# Designing a minibinder against a PorT family protein

The target is a PorT family protein from a Flavobacteriaceae bacterium, possibly a single domain of it. The site spans its N-terminal helical region, several strands and nearby loops.

Target sequence: MKKFQLFIAVALFGMTFAVAQDVSFAATAGYVSGHQKVESAGFEASGSESGVFVGGLADIAVSDKFHVQPELVFSAISDFNSLTMPIMAKFYVADSFNLQAGPTLNYVLEESGDETTNFGILVGGGAGYDFGDKWFAQARYNFQINDYYTGDASDTSNKINMLTIGVGYKFN

Starting binder: SEEELIKKVAKVAEEQLKESAKIFKEVYEALKKKNEKKGKKGGIDDFPPEDIIVLMVTAFLLIVNLLAKVAQVIRSQ

Predicted structure:
């Protein structure tokens, strides 16, 4: 445990120092809405739940107009608490305005049953706006492309799509 | 040329992926040993939430490092 914790701390420190010029680190928080659709045996149920998220990200400038932005976000929605890792391509189409697209990996922290998985894979897009050098806002919609249902019934599915609206603050 | 840049990026990415896989495996094996000492099977299905968080944080940091290195190579052209 001590070696493991030291290793993570050294890696984090080294990454922050080594790439600070090209990378901006930020904290984010905001609103998340999950729309769940469950189908089974010809029946369908759906609903939406709202919650909040908090997390961190790295904004990596590949060029002046193209950034790649991995994020790690904790989401709290009444029925689903999850750990989410968006990896977004960002294209600045104006000085402060960007369009975003990319995959998101989601891990539901609640226990799963025998025919369910905790992993969601989503794809989506959105937009962001920079308010000076530090503050920004972004909004996204992500569609789940895999199924939380892992059983054999072909008429059964369980998918959640996600809307996020958030703000962030860049430390550097 | 574009072909030379693509080859250089691929080489850097491959090197960073190999290093990252080694680090991730070390973290995973340490967590597996911890959970086996508690009488669990030690597979990821048996990991408590705090260990899943550690794995996801580790993966995030490794992805940031990989992408930052690749970005650095692209910008140096």

The binder has 77 residues and meets the target mainly through helix 2. Every structure and outcome here is a computer prediction, untested by experiment. Each step modifies the current lead, the best design so far.

## The middle of helix 2

Step 1 makes S20->G/L61->F/L67->F, and the design is predicted to bind far better. The pose shifts, and binder position 61 trades target L12 and M15 for V10 and F13. Binder position 67 keeps target I60 and exchanges P70 for V68, while position 20, in helix 1, has no steady contact either way. Larger rings may fill these nonpolar patches better, though no change is isolated. All three are carried forward.

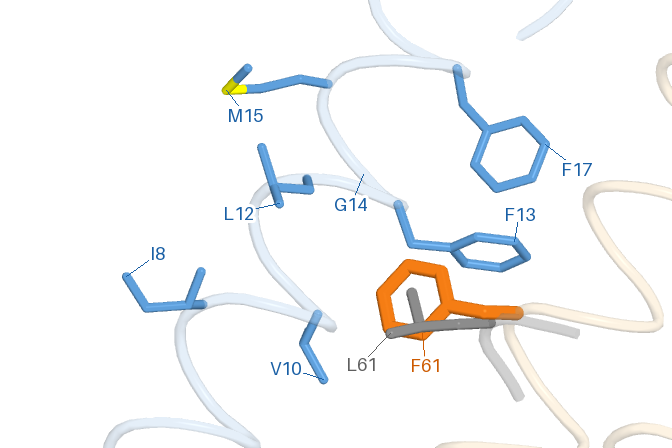
L61->F near target V10, L12, F13 and M15, with the old side chain gray, the new one orange and target residues blue. These views use one predicted model apiece and draw its polar contacts as dashes; the text goes by what most predictions agree on, which may be fewer bonds.

Step 2, D45->P/F61->I/Q72->I, leaves the score about level. Binder I61 loses the ring's contacts with target V10 and F13, while positions 45, in the loop, and 72 stay off the target. New packing, including binder M56 against target L72, may compensate. The current lead stays.

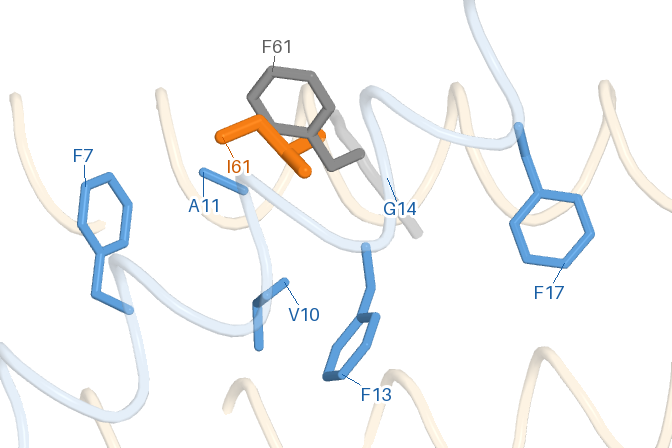
F61->I near target V10, F13 and F17.

With L62->I/F67->E, step 3 is far inferior by the score and is dropped. No reliable pose emerges. Binder L62 only grazes target F13, whereas F67 rests on target I60 and V68, so a charge on that greasy patch is the likelier cause.

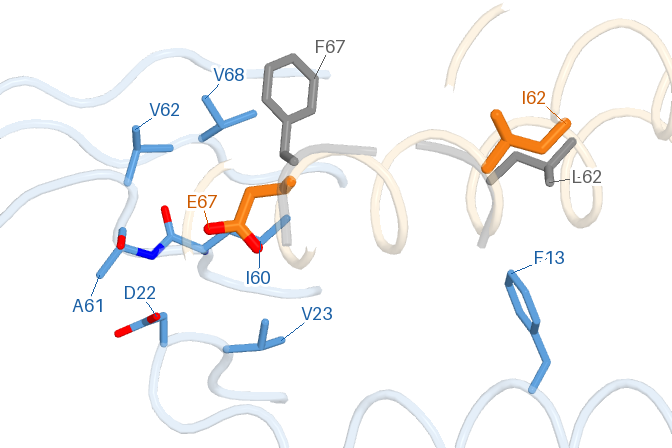
F67->E/L62->I overlaid on the earlier pose, near target F13, I60 and V68.

Step 4 tries F61->N/A71->G and is predicted to bind worse. Polar binder N61 gives up target V10 and F13, and G71 only brushes target V62. Since I61 also loses those contacts without a net penalty, polarity or glycine's weak helix preference may matter more here. Neither change is kept.

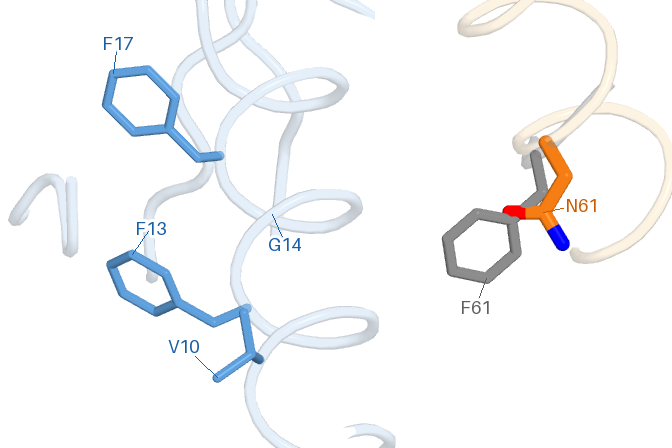
F61->N near target V10 and F13.

Predicted binding is far worse after step 5, I52->V/F67->R, and the placement becomes uncertain. Valine shortens the binder side chain lying against target Y107 and F119, while arginine replaces the ring on target I60 and V68. Together with step 3, this suggests that binder position 67 tolerates neither charge. The current lead stands.

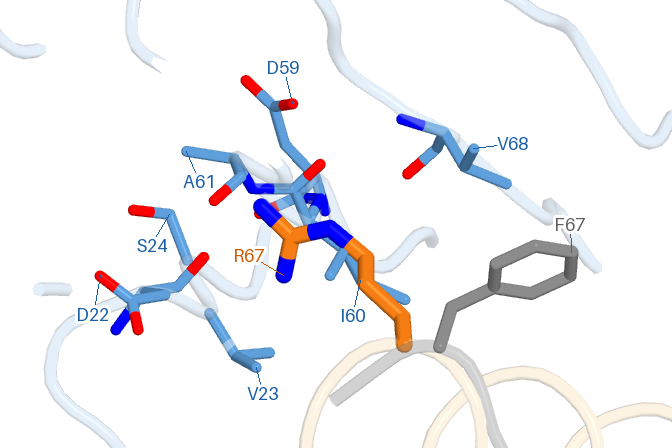
F67->R overlaid on the earlier pose, near target I60 and V68.

## The C-terminal part of helix 2

Step 6 combines F47->L/F61->Y/R75->M and is far inferior by the score. In the current lead, binder R75 forms salt bridges with target D22 and D64 and hydrogen bonds to the backbone of A61 and S63. Methionine can do neither and merely touches D22. The pose also shifts, placing binder Y61 on target A11 and M15, while binder loop position 47 still only skims target Y107. The lost polar network is a plausible cause, and the variant is discarded.

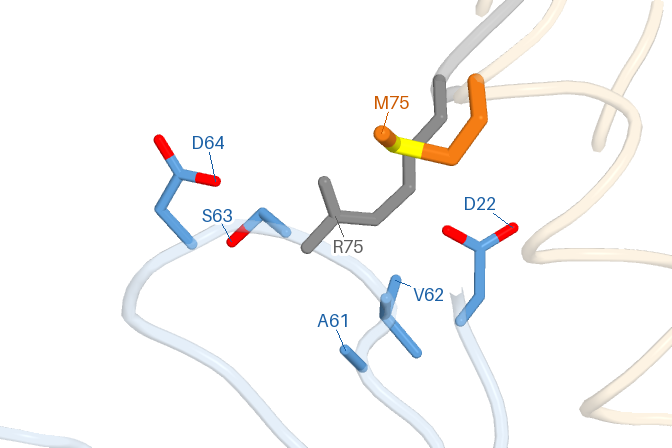
R75->M near target D22, A61, S63 and D64.

V70->K/Q72->L, in step 7, is predicted to bind far worse and is set aside. Binder position 70 loses a faint touch on target V62, and position 72 gains one on target D22. These small differences explain little, although binder R75 also stops packing against D22, suggesting an indirect disturbance.

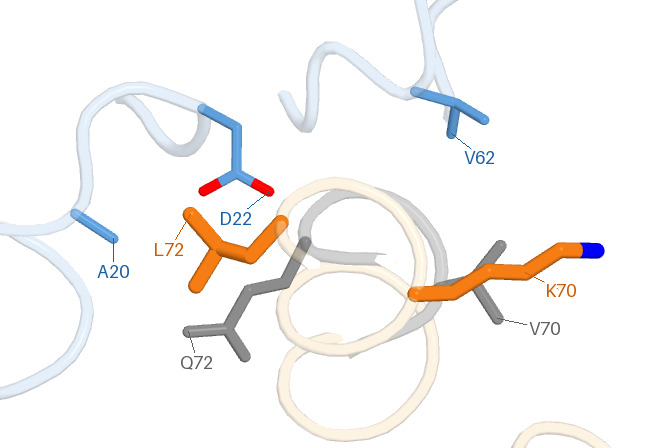
Q72->L/V70->K near target A20, D22 and V62.

Step 8 introduces A68->S/R75->V, and the result is inferior by the score. Binder A68 sits against target F17, but serine only grazes target A20, V23 and I60. Short, uncharged binder V75 has no steady contact, so the arginine's network is gone. Either loss could contribute, and the current lead remains.

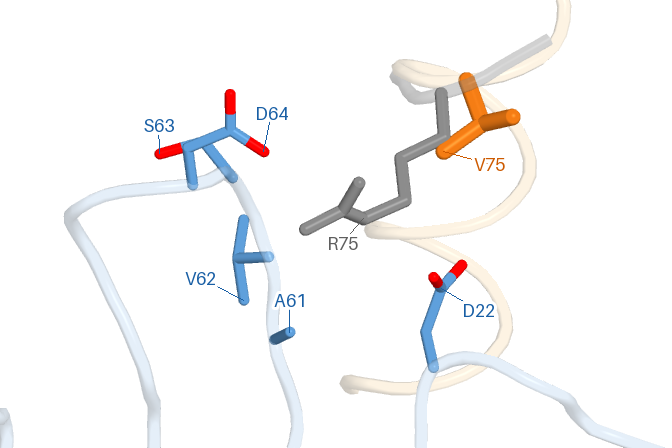
R75->V near target D22, A61, S63 and D64.

In step 9, K18->E/K69->R is predicted to bind better. Neither binder lysine has a steady contact, nor does the new E18 in helix 1. As the pose shifts, binder R69 and A68 settle against target V19, and binder A71 against target V62. Better seating of the helix may explain the gain. Both changes enter the current lead.

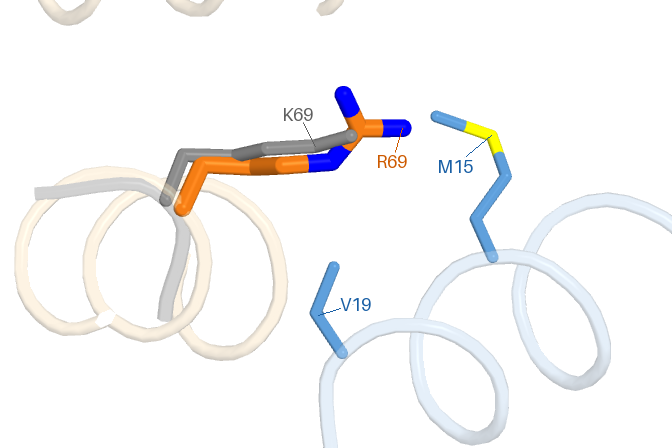
K69->R near target M15 and V19.

## The nonpolar face and helix 1

Step 10, M56->R/A68->F, is far inferior by the score, with no dependable pose. Binder M56 lies on target L83, L105 and Y107, a surface poorly suited to a charge. Binder A68 is already against target V19, so a ring may crowd it. Both are reverted.

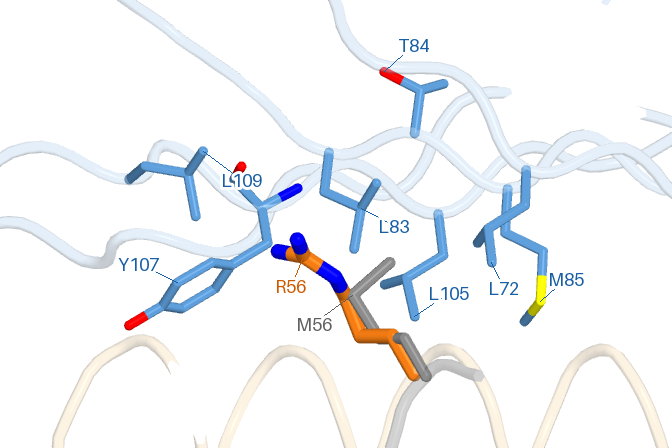
M56->R overlaid on the earlier pose, near target L83, L105 and Y107.

Step 11 brings E26->F/L31->I and proves superior by the score. Both lie in binder helix 1, and neither new side chain holds a steady contact; the old L31 only brushes target Q5. Elsewhere, binder T58 gains target L12 and binder I63 gains target M85, while binder R69 leaves target V19. The benefit is presumably indirect, and this variant becomes the current lead.

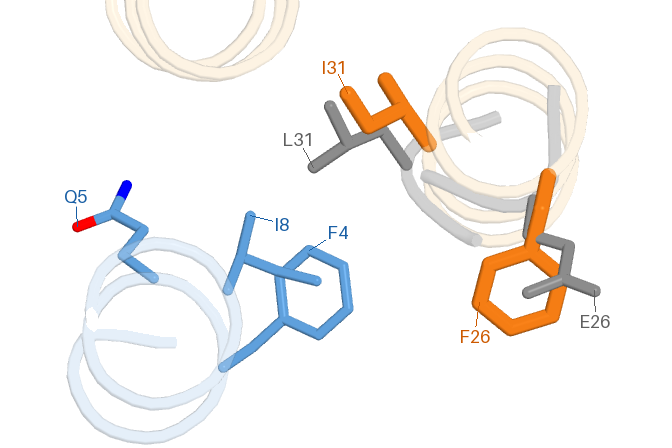
L31->I/E26->F near target F4, Q5 and I8.

## The target's loop and neighboring strands

The pair V70->T/R75->K in step 12 is predicted to bind worse. Binder T70 loses the light contact with target V62. Binder K75 retains a salt bridge to target D22, but not the bridge to D64 or the backbone hydrogen bonds. Positive charge alone seems insufficient, probably because arginine's branched tip can serve several partners at once. The current lead is unchanged.

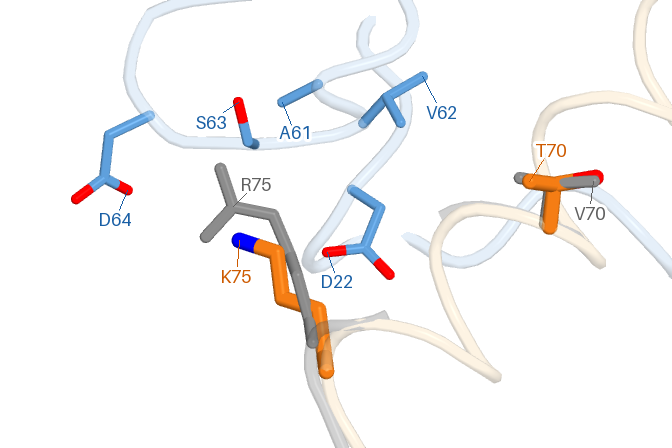
R75->K/V70->T near target D22, A61, V62, S63 and D64.

For step 13, L62->F/A71->N, predicted binding is far worse. Binder N71 keeps target V62 and adds hydrogen bonds to target D22 and the A61 backbone. However, the pose shifts, and binder positions 62 and 58 both lose target L12. New hydrogen bonds apparently do not make up for lost packing, and the pair is dropped.

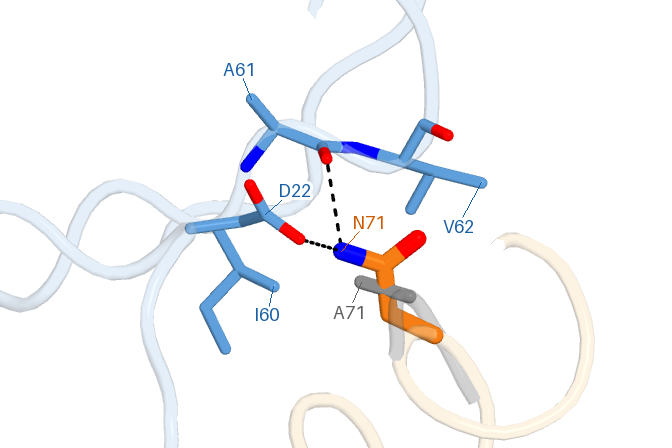
A71->N near target D22, A61 and V62.

Step 14 tests I53->N/R75->W, which is far inferior by the score and cannot be placed with confidence. Asparagine removes the binder's nonpolar side chain from target L83 and L109, while tryptophan cannot form salt bridges with target D22 and D64. Either could be responsible, and neither is retained.

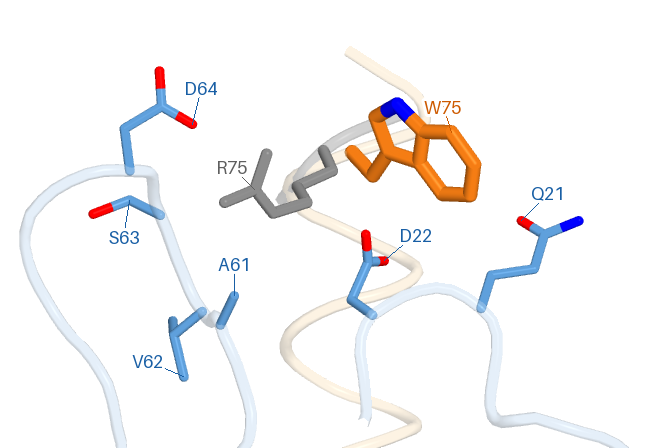
R75->W overlaid on the earlier pose, near target D22, S63 and D64.

After F60->I/A71->M in step 15, the design is predicted to bind far worse, again without a trustworthy pose. Binder F60 spreads across target L57, P70, E71 and L72, which isoleucine may be too small to cover. Methionine may also be too long where binder A71 meets target V62. The current lead stays.

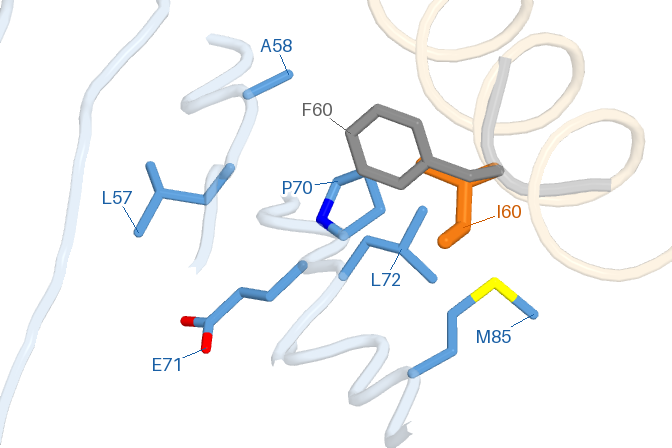
F60->I overlaid on the earlier pose, near target L57, P70, E71 and L72.

## What this target wants

The best design comes from step 11 and carries K18->E/S20->G/E26->F/L31->I/L61->F/L67->F/K69->R. It is predicted to bind far better than the start, with a confidently modelled interface.

Final binder: SEEELIKKVAKVAEEQLEEGAKIFKFVYEAIKKKNEKKGKKGGIDDFPPEDIIVLMVTAFFLIVNLFARVAQVIRSQ

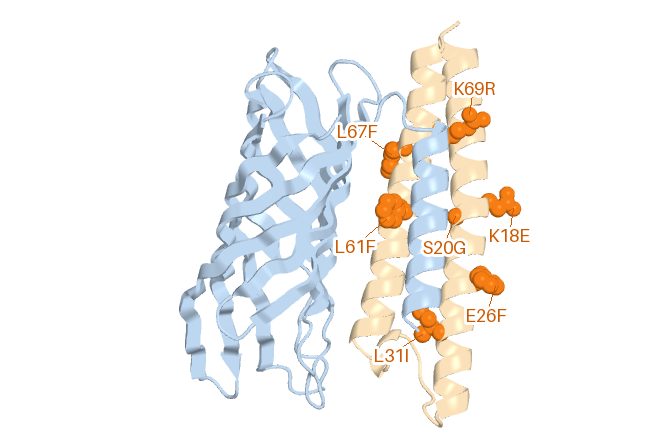
The final complex, with the target pale blue, the binder pale orange and side chains that differ from the start as orange spheres.

Because changes always come in groups, each positional preference is an inference. The predictions favor a hydrophobic face along helix 2. Binder I52, I53 and M56 cover target L83, L105, Y107, L109 and F119. Aromatic binder F60 lies across target L57, P70 and L72, and F67 against target I60 and V68. Binder F61 and L62 meet the target's helix around L12, though isoleucine also appears tolerable at 61.

Toward the binder's C-terminus, the predictions favor alanine at 68 and 71, valine at 70, and arginine at 75 to engage target D22, D64 and the nearby backbone. They argue against charges at binder positions 56 and 67, polar residues at 53 and 61, bulk at 68 and 71, and replacing R75, even with lysine.